# Nanobody swaps against the ATP synthase epsilon chain

The target was the ATP synthase epsilon chain from a Rickettsiales bacterium.

Target sequence: MITEIVSPSKIIFSENIDFIILPGEEGDLGIFDKHTPTITNLRIGLIYIYKDSSLFKLFLISKGVCEITEEKCTILTEEAEDTNDIKIEVMKKLLSENKKNKIVEQKIKALENKYYS

Starting nanobody (numbered sequentially, like the target): EVQLLESGGGLVQPGGSLRLSCAASGRTSSLLLMGWFRQAPGKGREFVATIILIAGVTYYGDSVKGRFTISRDNSKNTAYLQMNSLRAEDTAVYYCAAGTGYSFLLESSEEYHYWGQGTQVTVSS

The predicted pose of the binder on its target:
């Protein structure tokens, strides 16, 4: 399944992968190849990308949309960041400076709830 | 039609271990995921764990992460749930479930089309 993560300015990720878990608004959504075409809304959360039966990439995204076809999954989001590049302590400092920032709070919560899956 | 048969339930002390098995029979070639749900008295069904059969990917509910391990045998007709560090709140009837969808809400019981009869797990001193 060709999977792309796209922001307004660039393509952040584009590879052929085996299985993906998405942060759907109704719960975590698993998707294989040969999926019936659909569209789904995404919450702030983590995208788990699997290749060769192992976790290949883990992205933190803002709210977004996933468009799924039989051969392609396209994730449209304003922000996506590889979790290996994220310093959660920096994000916690940002939250302490503006405690009303719900987006940063939700991002921290998603990162703290991530697990080895 | 797919049929699921659980085994391995029983009485165990807190901190102990049990291993549940779920044997699938019938038209099992259509199965894409196998997993476990549990139901304590007076409560709804709670997602425990699932394994995505083609990809070999495991996914766990928050209450069991780090304590439970789901696996399968080489035939992909039997799923196992290894339960370690058991607690009183793990007491429930455990149901094996299986699904055929190419996309699915991982924790939603409505995505699982076949269900076993359940096996009782009791954690008590």
């Amino acid at each position: 399944m060709i999977t792309e993560i796209v922001s307004p300015s660039k393509i952040i990720f584009s590879e052929n992968i085996d299985f993906i878990i998405l942060p759907g608004e109704e719960g975590d959504l698993g998707i294989f190849d040969k999926h019936t075409p659909t569209i789904t809304n995404l919450r702030i959360g983590l995208i788990y990308i699997y290749k060769d039966s192992s976790l290949f990439k883990l992205f933190l995204i803002s709210k977004g949309v996933c468009e799924i076809t039989e051969e392609k999954c396209t994730i449209l989001t304003e922000e996506a960041e590889d979790t290996n590049d994220i310093k959660i302590e920096v994000m916690k400092k940002l939250l302490s400076e503006n405690k009303k920032n719900k987006i940063v709070e939700q991002k921290i919560k998603a990162l703290e709830n991530k697990y080895y899956s | 039609e797919v049929q699921l048969l659980e085994s391995g339930g029983g009485l165990v002390q807190p901190g102990g271990s049990l291993r549940l098995s779920c044997a699938a029979s019938g038209r099992t070639s259509s199965l894409l995921l196998m997993g476990w749900f549990r139901q304590a008295p007076g409560k709804g069904r709670e997602f425990v764990a699932t394994i995505i059969l083609i990809a070999g990917v495991t996914y766990y509910g928050d209450s069991v992460k780090g304590r439970f391990t789901i696996s399968r045998d080489n035939s992909k007709n039997t799923a196992y749930l290894q339960m370690n560090s058991l607690r009183a709140e793990d007491t429930a009837v455990y149901y094996c479930a299986a699904g055929t969808g190419y996309s699915f809400l991982l924790e939603s019981s409505e995505e699982y089309h076949y269900w076993g009869q359940g096996t009782q797990v009791t954690v008590s001193s």

All structures and binding effects here are a model's best guesses, not measurements.

## Variant 1: S103P

The binder's Ser103, in CDR3, touched target Ile31 and hydrogen-bonded to target His35. The variant was predicted to bind more weakly than the starting baseline and could not be placed reliably. Proline lacks a hydroxyl and restricts the backbone, either of which might have hurt.

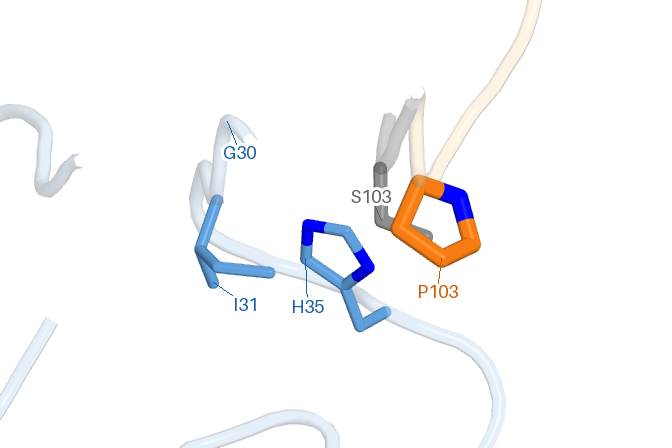
S103P near target Ile31 and His35, with the old side chain gray, the new one orange and target residues blue. Only one of the repeated predictions is pictured each time, with dashes for its possible hydrogen bonds; the text counts only contacts that most of the models share.

## Variant 2: Y102F+F104L

Both CDR3 residues lay against target Phe32. Tyr102 also touched target Lys34, while Phe104 touched target Phe19 and Gly30. The pair appeared to impair predicted binding severely. With no dependable pose, the lost hydroxyl at 102 and lost ring at 104 both remained suspects.

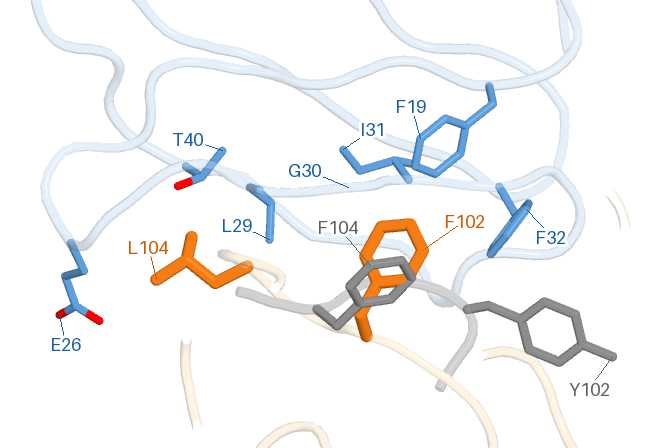
Y102F+F104L laid onto the earlier pose, near target Phe19, Gly30 and Phe32.

## Variant 3: A55S+F104Y

Ala55, in CDR2, made a backbone hydrogen bond to target Ser53, and Phe104 sat against target Phe19, Gly30 and Phe32. The modelled interface was likely worse than the baseline's, and its geometry was uncertain. Adding hydroxyls near a greasy patch may have been costly.

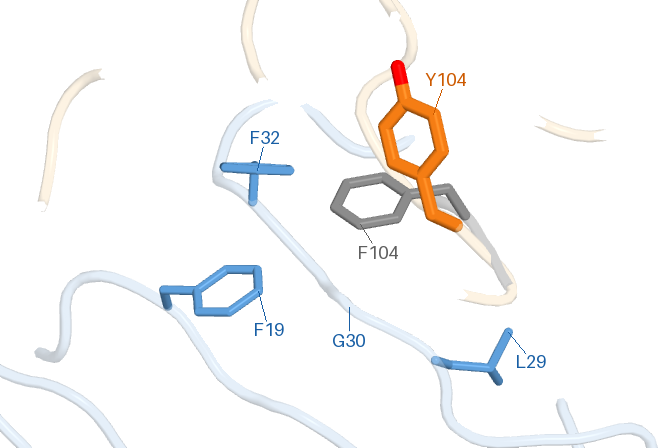
F104Y near target Phe19, Gly30 and Phe32.

## Variant 4: Y102K+S103D

Tyr102 contacted target Phe32 and Lys34, and Ser103 contacted target Ile31 and His35. Prediction placed the variant below the baseline, without a trustworthy pose. Lysine near target Lys34 could have been repelled, though the aspartate could equally have been responsible.

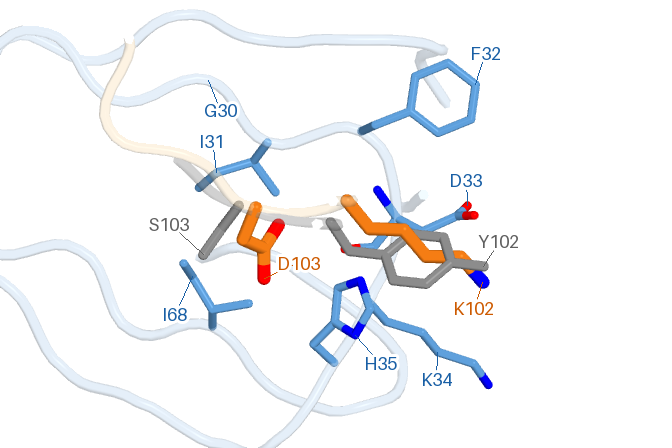
Y102K+S103D near target Phe32, Lys34 and His35.

## Variant 5: Y102T+L105I

Tyr102 paired backbones with target Phe32, while Leu105, also in CDR3, rested on target Glu26, Gly27 and Leu29. The model estimated diminished binding and settled on no clear pose. Both replacements branch close to the backbone, which may have crowded the loop.

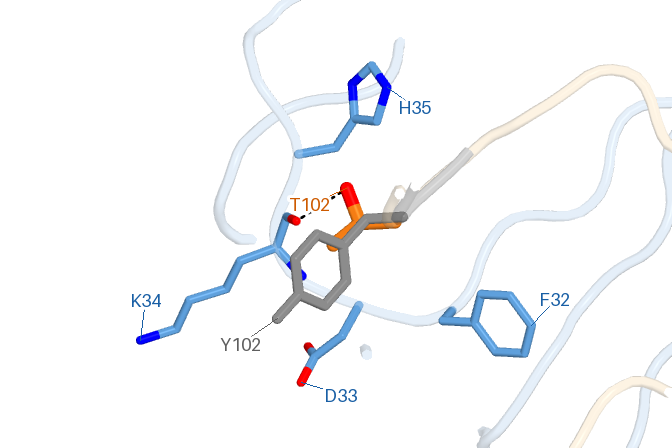
Y102T near target Phe32, Asp33 and Lys34.

## Variant 6: Y59R+L106F

Tyr59 (CDR2) and Leu106 (CDR3) both hydrogen-bonded to target Asp28, the leucine through its backbone. Leu106 also touched target Ile21. This variant was predicted to bind more tightly and became the baseline.

Arg59 formed a salt bridge with target Asp28, touched target Tyr115 and hydrogen-bonded to target Tyr116. Phe106 kept its neighbors and, like binder Val57, reached that same Tyr116. Charge pairing and wider packing probably helped, though neither swap was tested alone.

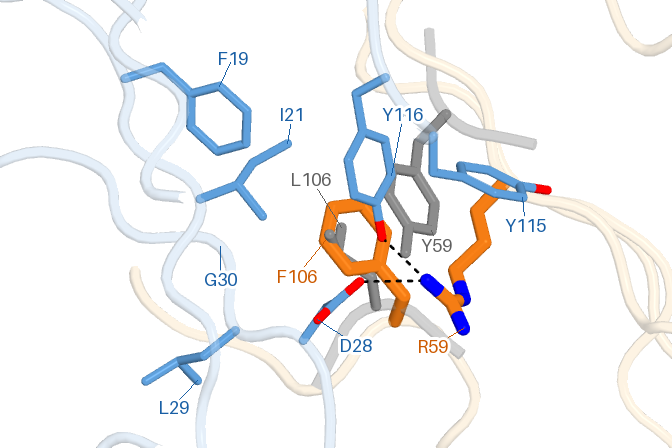
Y59R+L106F near target Ile21, Asp28, Tyr115 and Tyr116.

## Variant 7: G101M+L105V

Gly101, in CDR3, only grazed target Phe32, and Leu105 lay on target Gly27 and Leu29. The swaps appeared to leave predicted binding about the same, so the baseline stayed. Met101 remained peripheral and Val105 kept only target Gly27, suggesting that leucine's extra reach mattered little.

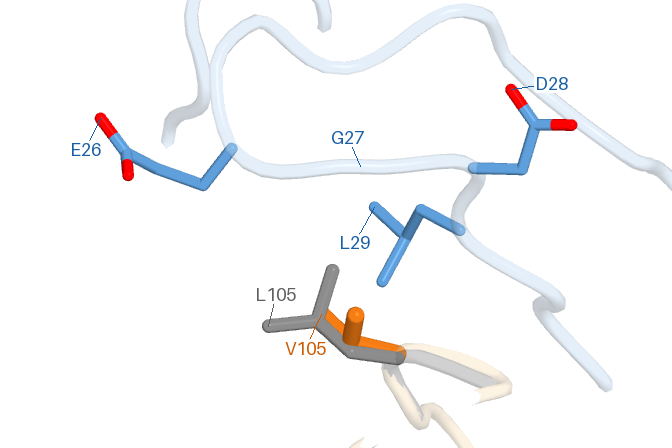
L105V near target Gly27 and Leu29.

## Variant 8: F104D

Phe104 covered target Phe19 and Phe32 and paired backbones with target Gly30. The computed interface was likely far worse than the baseline's, and no convincing pose emerged. Aspartate presumably sacrificed aromatic packing while forcing a charge against hydrophobic rings.

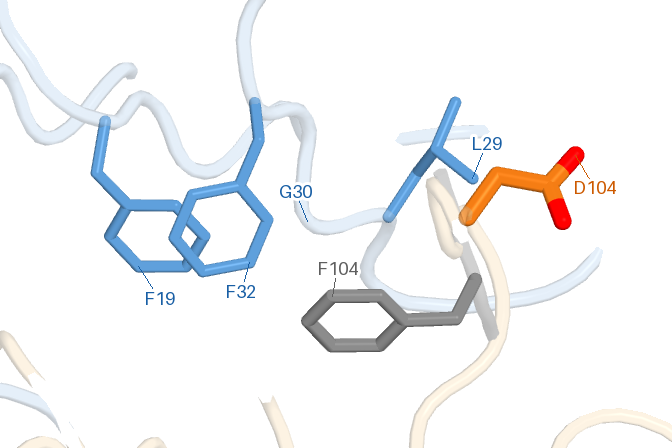
F104D laid onto the earlier pose, near target Phe19, Gly30 and Phe32.

## Variant 9: Y102H+E111S

Tyr102 lay along target Phe32 through His35, whereas Glu111, further along CDR3, had no lasting target contact. Prediction put this pair above the baseline, and both swaps were carried forward.

His102 kept the backbone pairing with target Phe32 and added a hydrogen bond to the backbone of target Asp33. A compact polar ring plausibly suited this loop. Ser111 made no steady contact either, but removing a charge could have contributed indirectly.

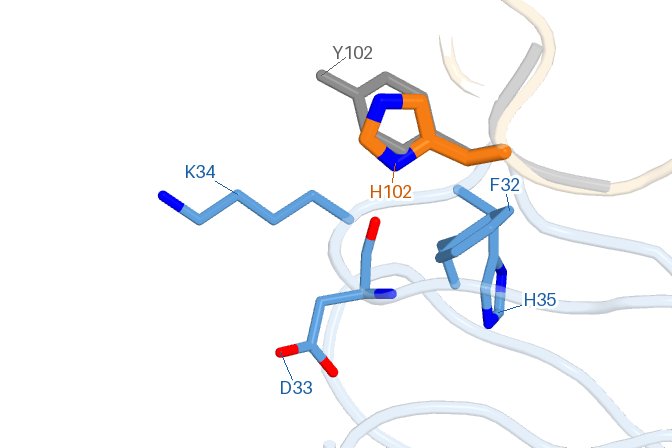
Y102H near target Phe32, Asp33, Lys34 and His35.

## Variant 10: R59Y+L105T

Arg59 engaged target Asp28 and Tyr116, while Leu105 touched target Glu26, Gly27 and Leu29. The model estimated that binding fell. Tyr59 lay against target Tyr115 and Tyr116 without the salt bridge, Thr105 kept only target Leu29, and binder Phe106 lost its backbone bond to target Asp28. Weaker anchoring at that aspartate was a plausible cause.

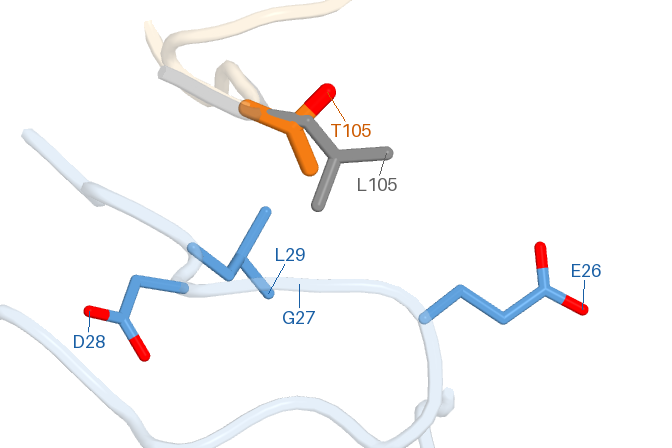
L105T near target Glu26, Gly27 and Leu29.

## Variant 11: T58Y+F104Y

Thr58, in CDR2, brushed target Tyr115 and Tyr116, and Phe104 contacted target Phe19, Gly30 and Phe32. Variant and baseline were predicted to bind about equally, and the baseline stood.

Tyr58 stayed marginal. Tyr104 lost target Phe19, and binder His102 lost its bond to target Asp33. New contacts, including one from binder Ile54 to target Ser53, may have compensated.

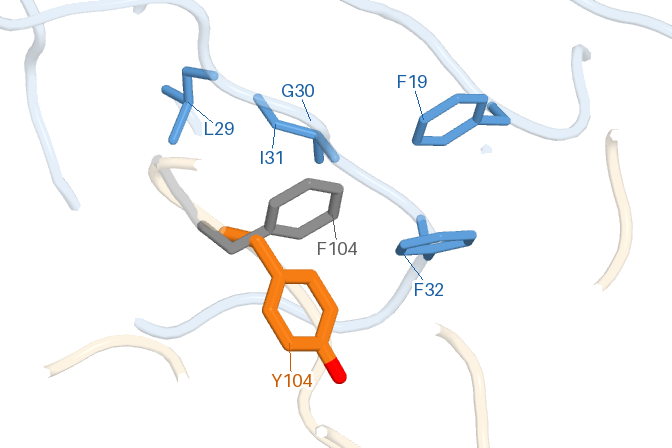
F104Y near target Phe19, Gly30 and Phe32.

## Variant 12: V57S+L105P

Val57, in CDR2, nestled against target Tyr50 and Tyr116, and Leu105 lay on target Glu26, Gly27 and Leu29. The pair appeared to damage predicted binding badly, leaving no reliable pose. Serine may have given up hydrophobic packing, or proline distorted the backbone between the binder's hydrogen-bonding residues 104 and 106.

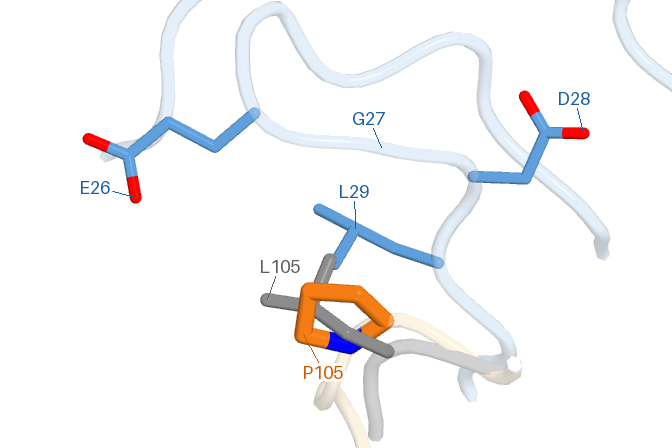
L105P near target Glu26, Gly27 and Leu29.

## Variant 13: L105Q

Leu105 again started against target Glu26, Gly27 and Leu29. The modelled interface was likely about as good as the baseline's, which was retained. Gln105 only skimmed that stretch, and binder residues 104 and 106 lost some contacts while 54 and 55 gained others. Position 105 evidently did not require a hydrophobic side chain.

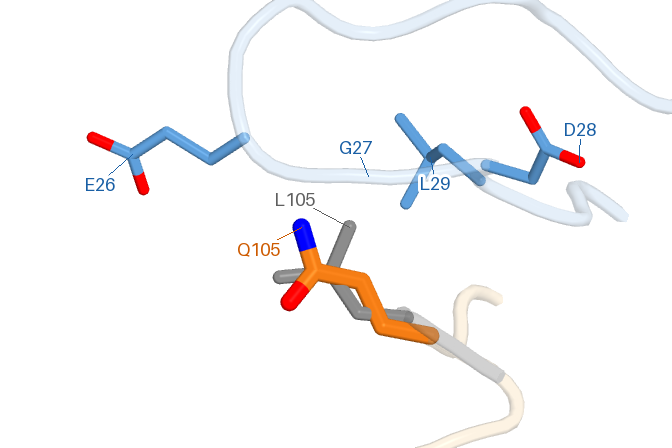
L105Q near target Glu26, Gly27, Asp28 and Leu29.

## Variant 14: A55L

Ala55 made only glancing contact with target Ser53. Prediction placed the swap above the baseline, which it replaced. Leu55 reached target Phe19, Phe32 and Ser53, and the binder's framework Asp62 gained a hydrogen bond to target Tyr115. The longer hydrophobic side chain probably filled space beside the two rings that alanine had left empty.

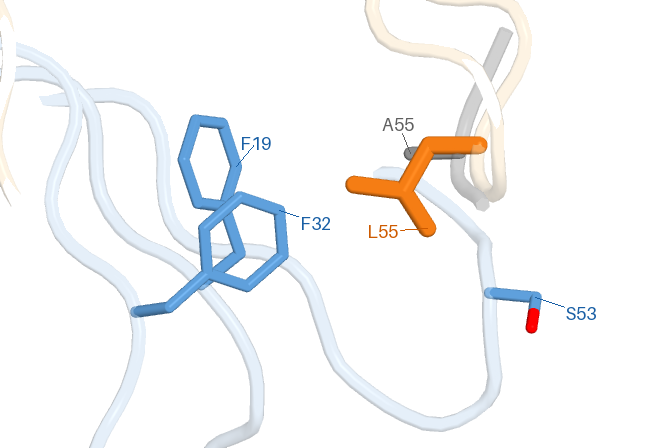
A55L near target Phe19, Phe32 and Ser53.

## Variant 15: V57R+F106I

Val57 touched target Tyr50 and Tyr116, and Phe106 touched target Ile21, Asp28 and Tyr116. The model estimated a large drop in binding.

Ile106 kept the same partners. Arg57 hydrogen-bonded to the backbone of target Tyr116 but left Tyr50, while binder Ile52 and His102 stopped packing against target Phe32. The bulky charge may have displaced CDR2, though losing the ring at 106 could also have mattered.

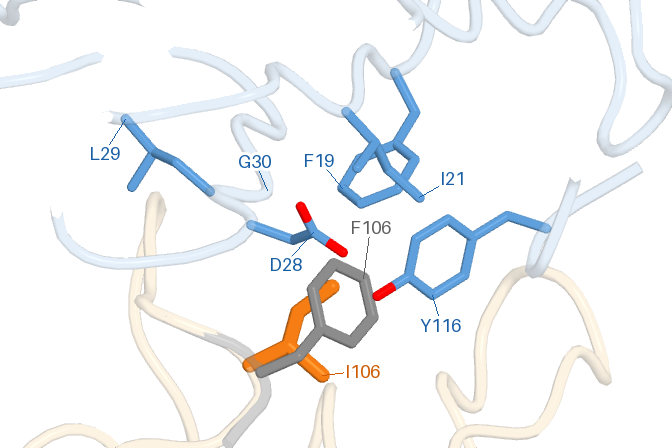
F106I near target Ile21, Asp28 and Tyr116.

## Variant 16: T58D+F104Y

Thr58 was barely in reach of target Tyr115 and Tyr116, while Phe104 sat on target Phe19, Gly30 and Phe32. This variant was predicted to bind much more weakly.

Asp58 only grazed target Tyr116, Tyr104 again lost target Phe19, and binder Ile54 and His102 stopped packing on target Phe32. F104Y had been tolerated in variant 11, so Asp58 or a poor fit with Leu55 might have been responsible. The contacts did not settle which.

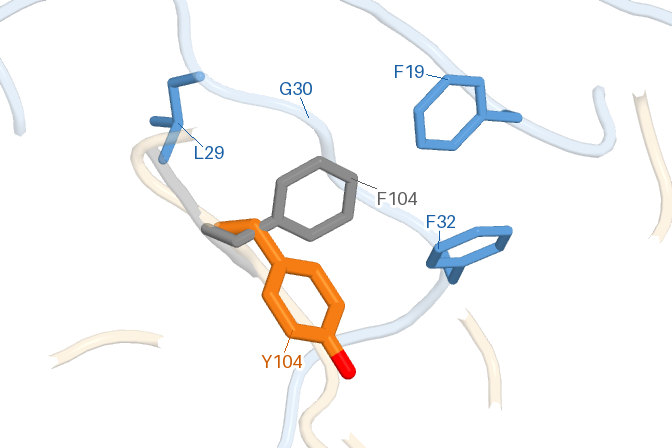
F104Y near target Phe19, Gly30 and Phe32.

## Variant 17: R59Y+F106L

Arg59 and Phe106 both contacted target Asp28 and Tyr116. Restoring the starting residues appeared to weaken predicted binding sharply. Tyr59 offered target Asp28 a hydrogen bond instead of a salt bridge, and binder residues 57, 59 and 106 all lost target Tyr116. This mirrored variant 6 and supported the value of the pair.

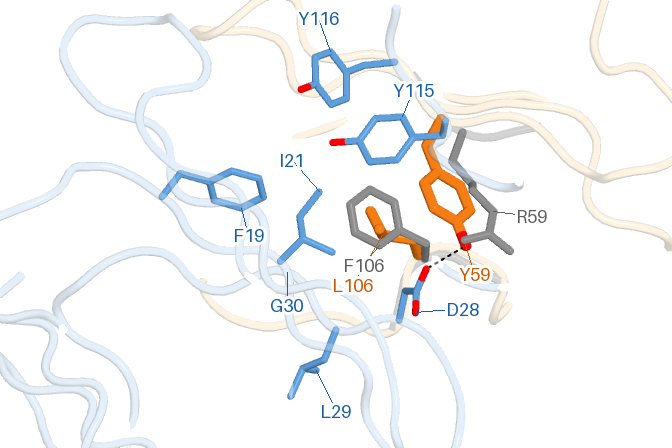
R59Y+F106L near target Ile21, Asp28, Tyr115 and Tyr116.

## The final design and what the target wants

The best design was variant 14, carrying A55L+Y59R+Y102H+L106F+E111S. It had a confidently modelled interface and was predicted to bind far better than the start.

Final sequence: EVQLLESGGGLVQPGGSLRLSCAASGRTSSLLLMGWFRQAPGKGREFVATIILILGVTRYGDSVKGRFTISRDNSKNTAYLQMNSLRAEDTAVYYCAAGTGHSFLFESSESYHYWGQGTQVTVSS

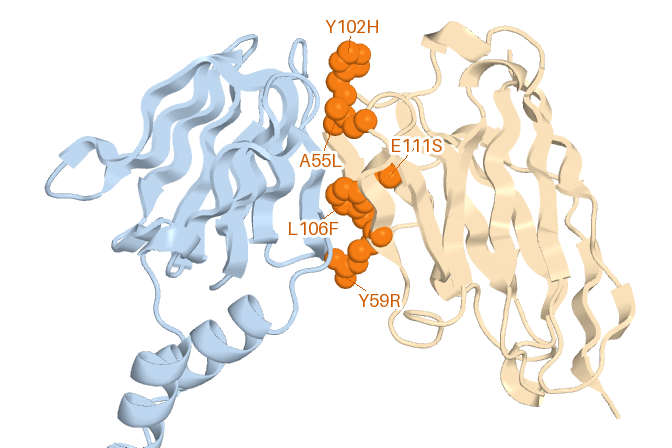
The whole final complex, with the target pale blue, the binder pale orange and the changed side chains as orange spheres.

The predictions favored hydrophobic cover for target Phe19 and Phe32, supplied by binder Phe104 and Leu55 with Ile52, Ile54 and Leu32 alongside. They also favored an intact CDR3 backbone, with binder residues 102, 104 and 106 hydrogen-bonding to target Phe32, Gly30 and Asp28, respectively.

Around target Asp28 and Tyr116, the preferred combination was a positive arginine at binder position 59 and an aromatic ring at 106, with a small hydrophobic valine retained at 57. At binder position 102, a polar histidine ring was favored, though only tested together with E111S.

Binder positions 101 and 105 had some freedom, but those swaps brought no predicted gain. The clearest things to avoid were aspartate at 104 and proline at 103. Proline at 105, serine or arginine at 57, aspartate at 58 and tyrosine at 104 also looked risky, although each appeared only alongside another swap.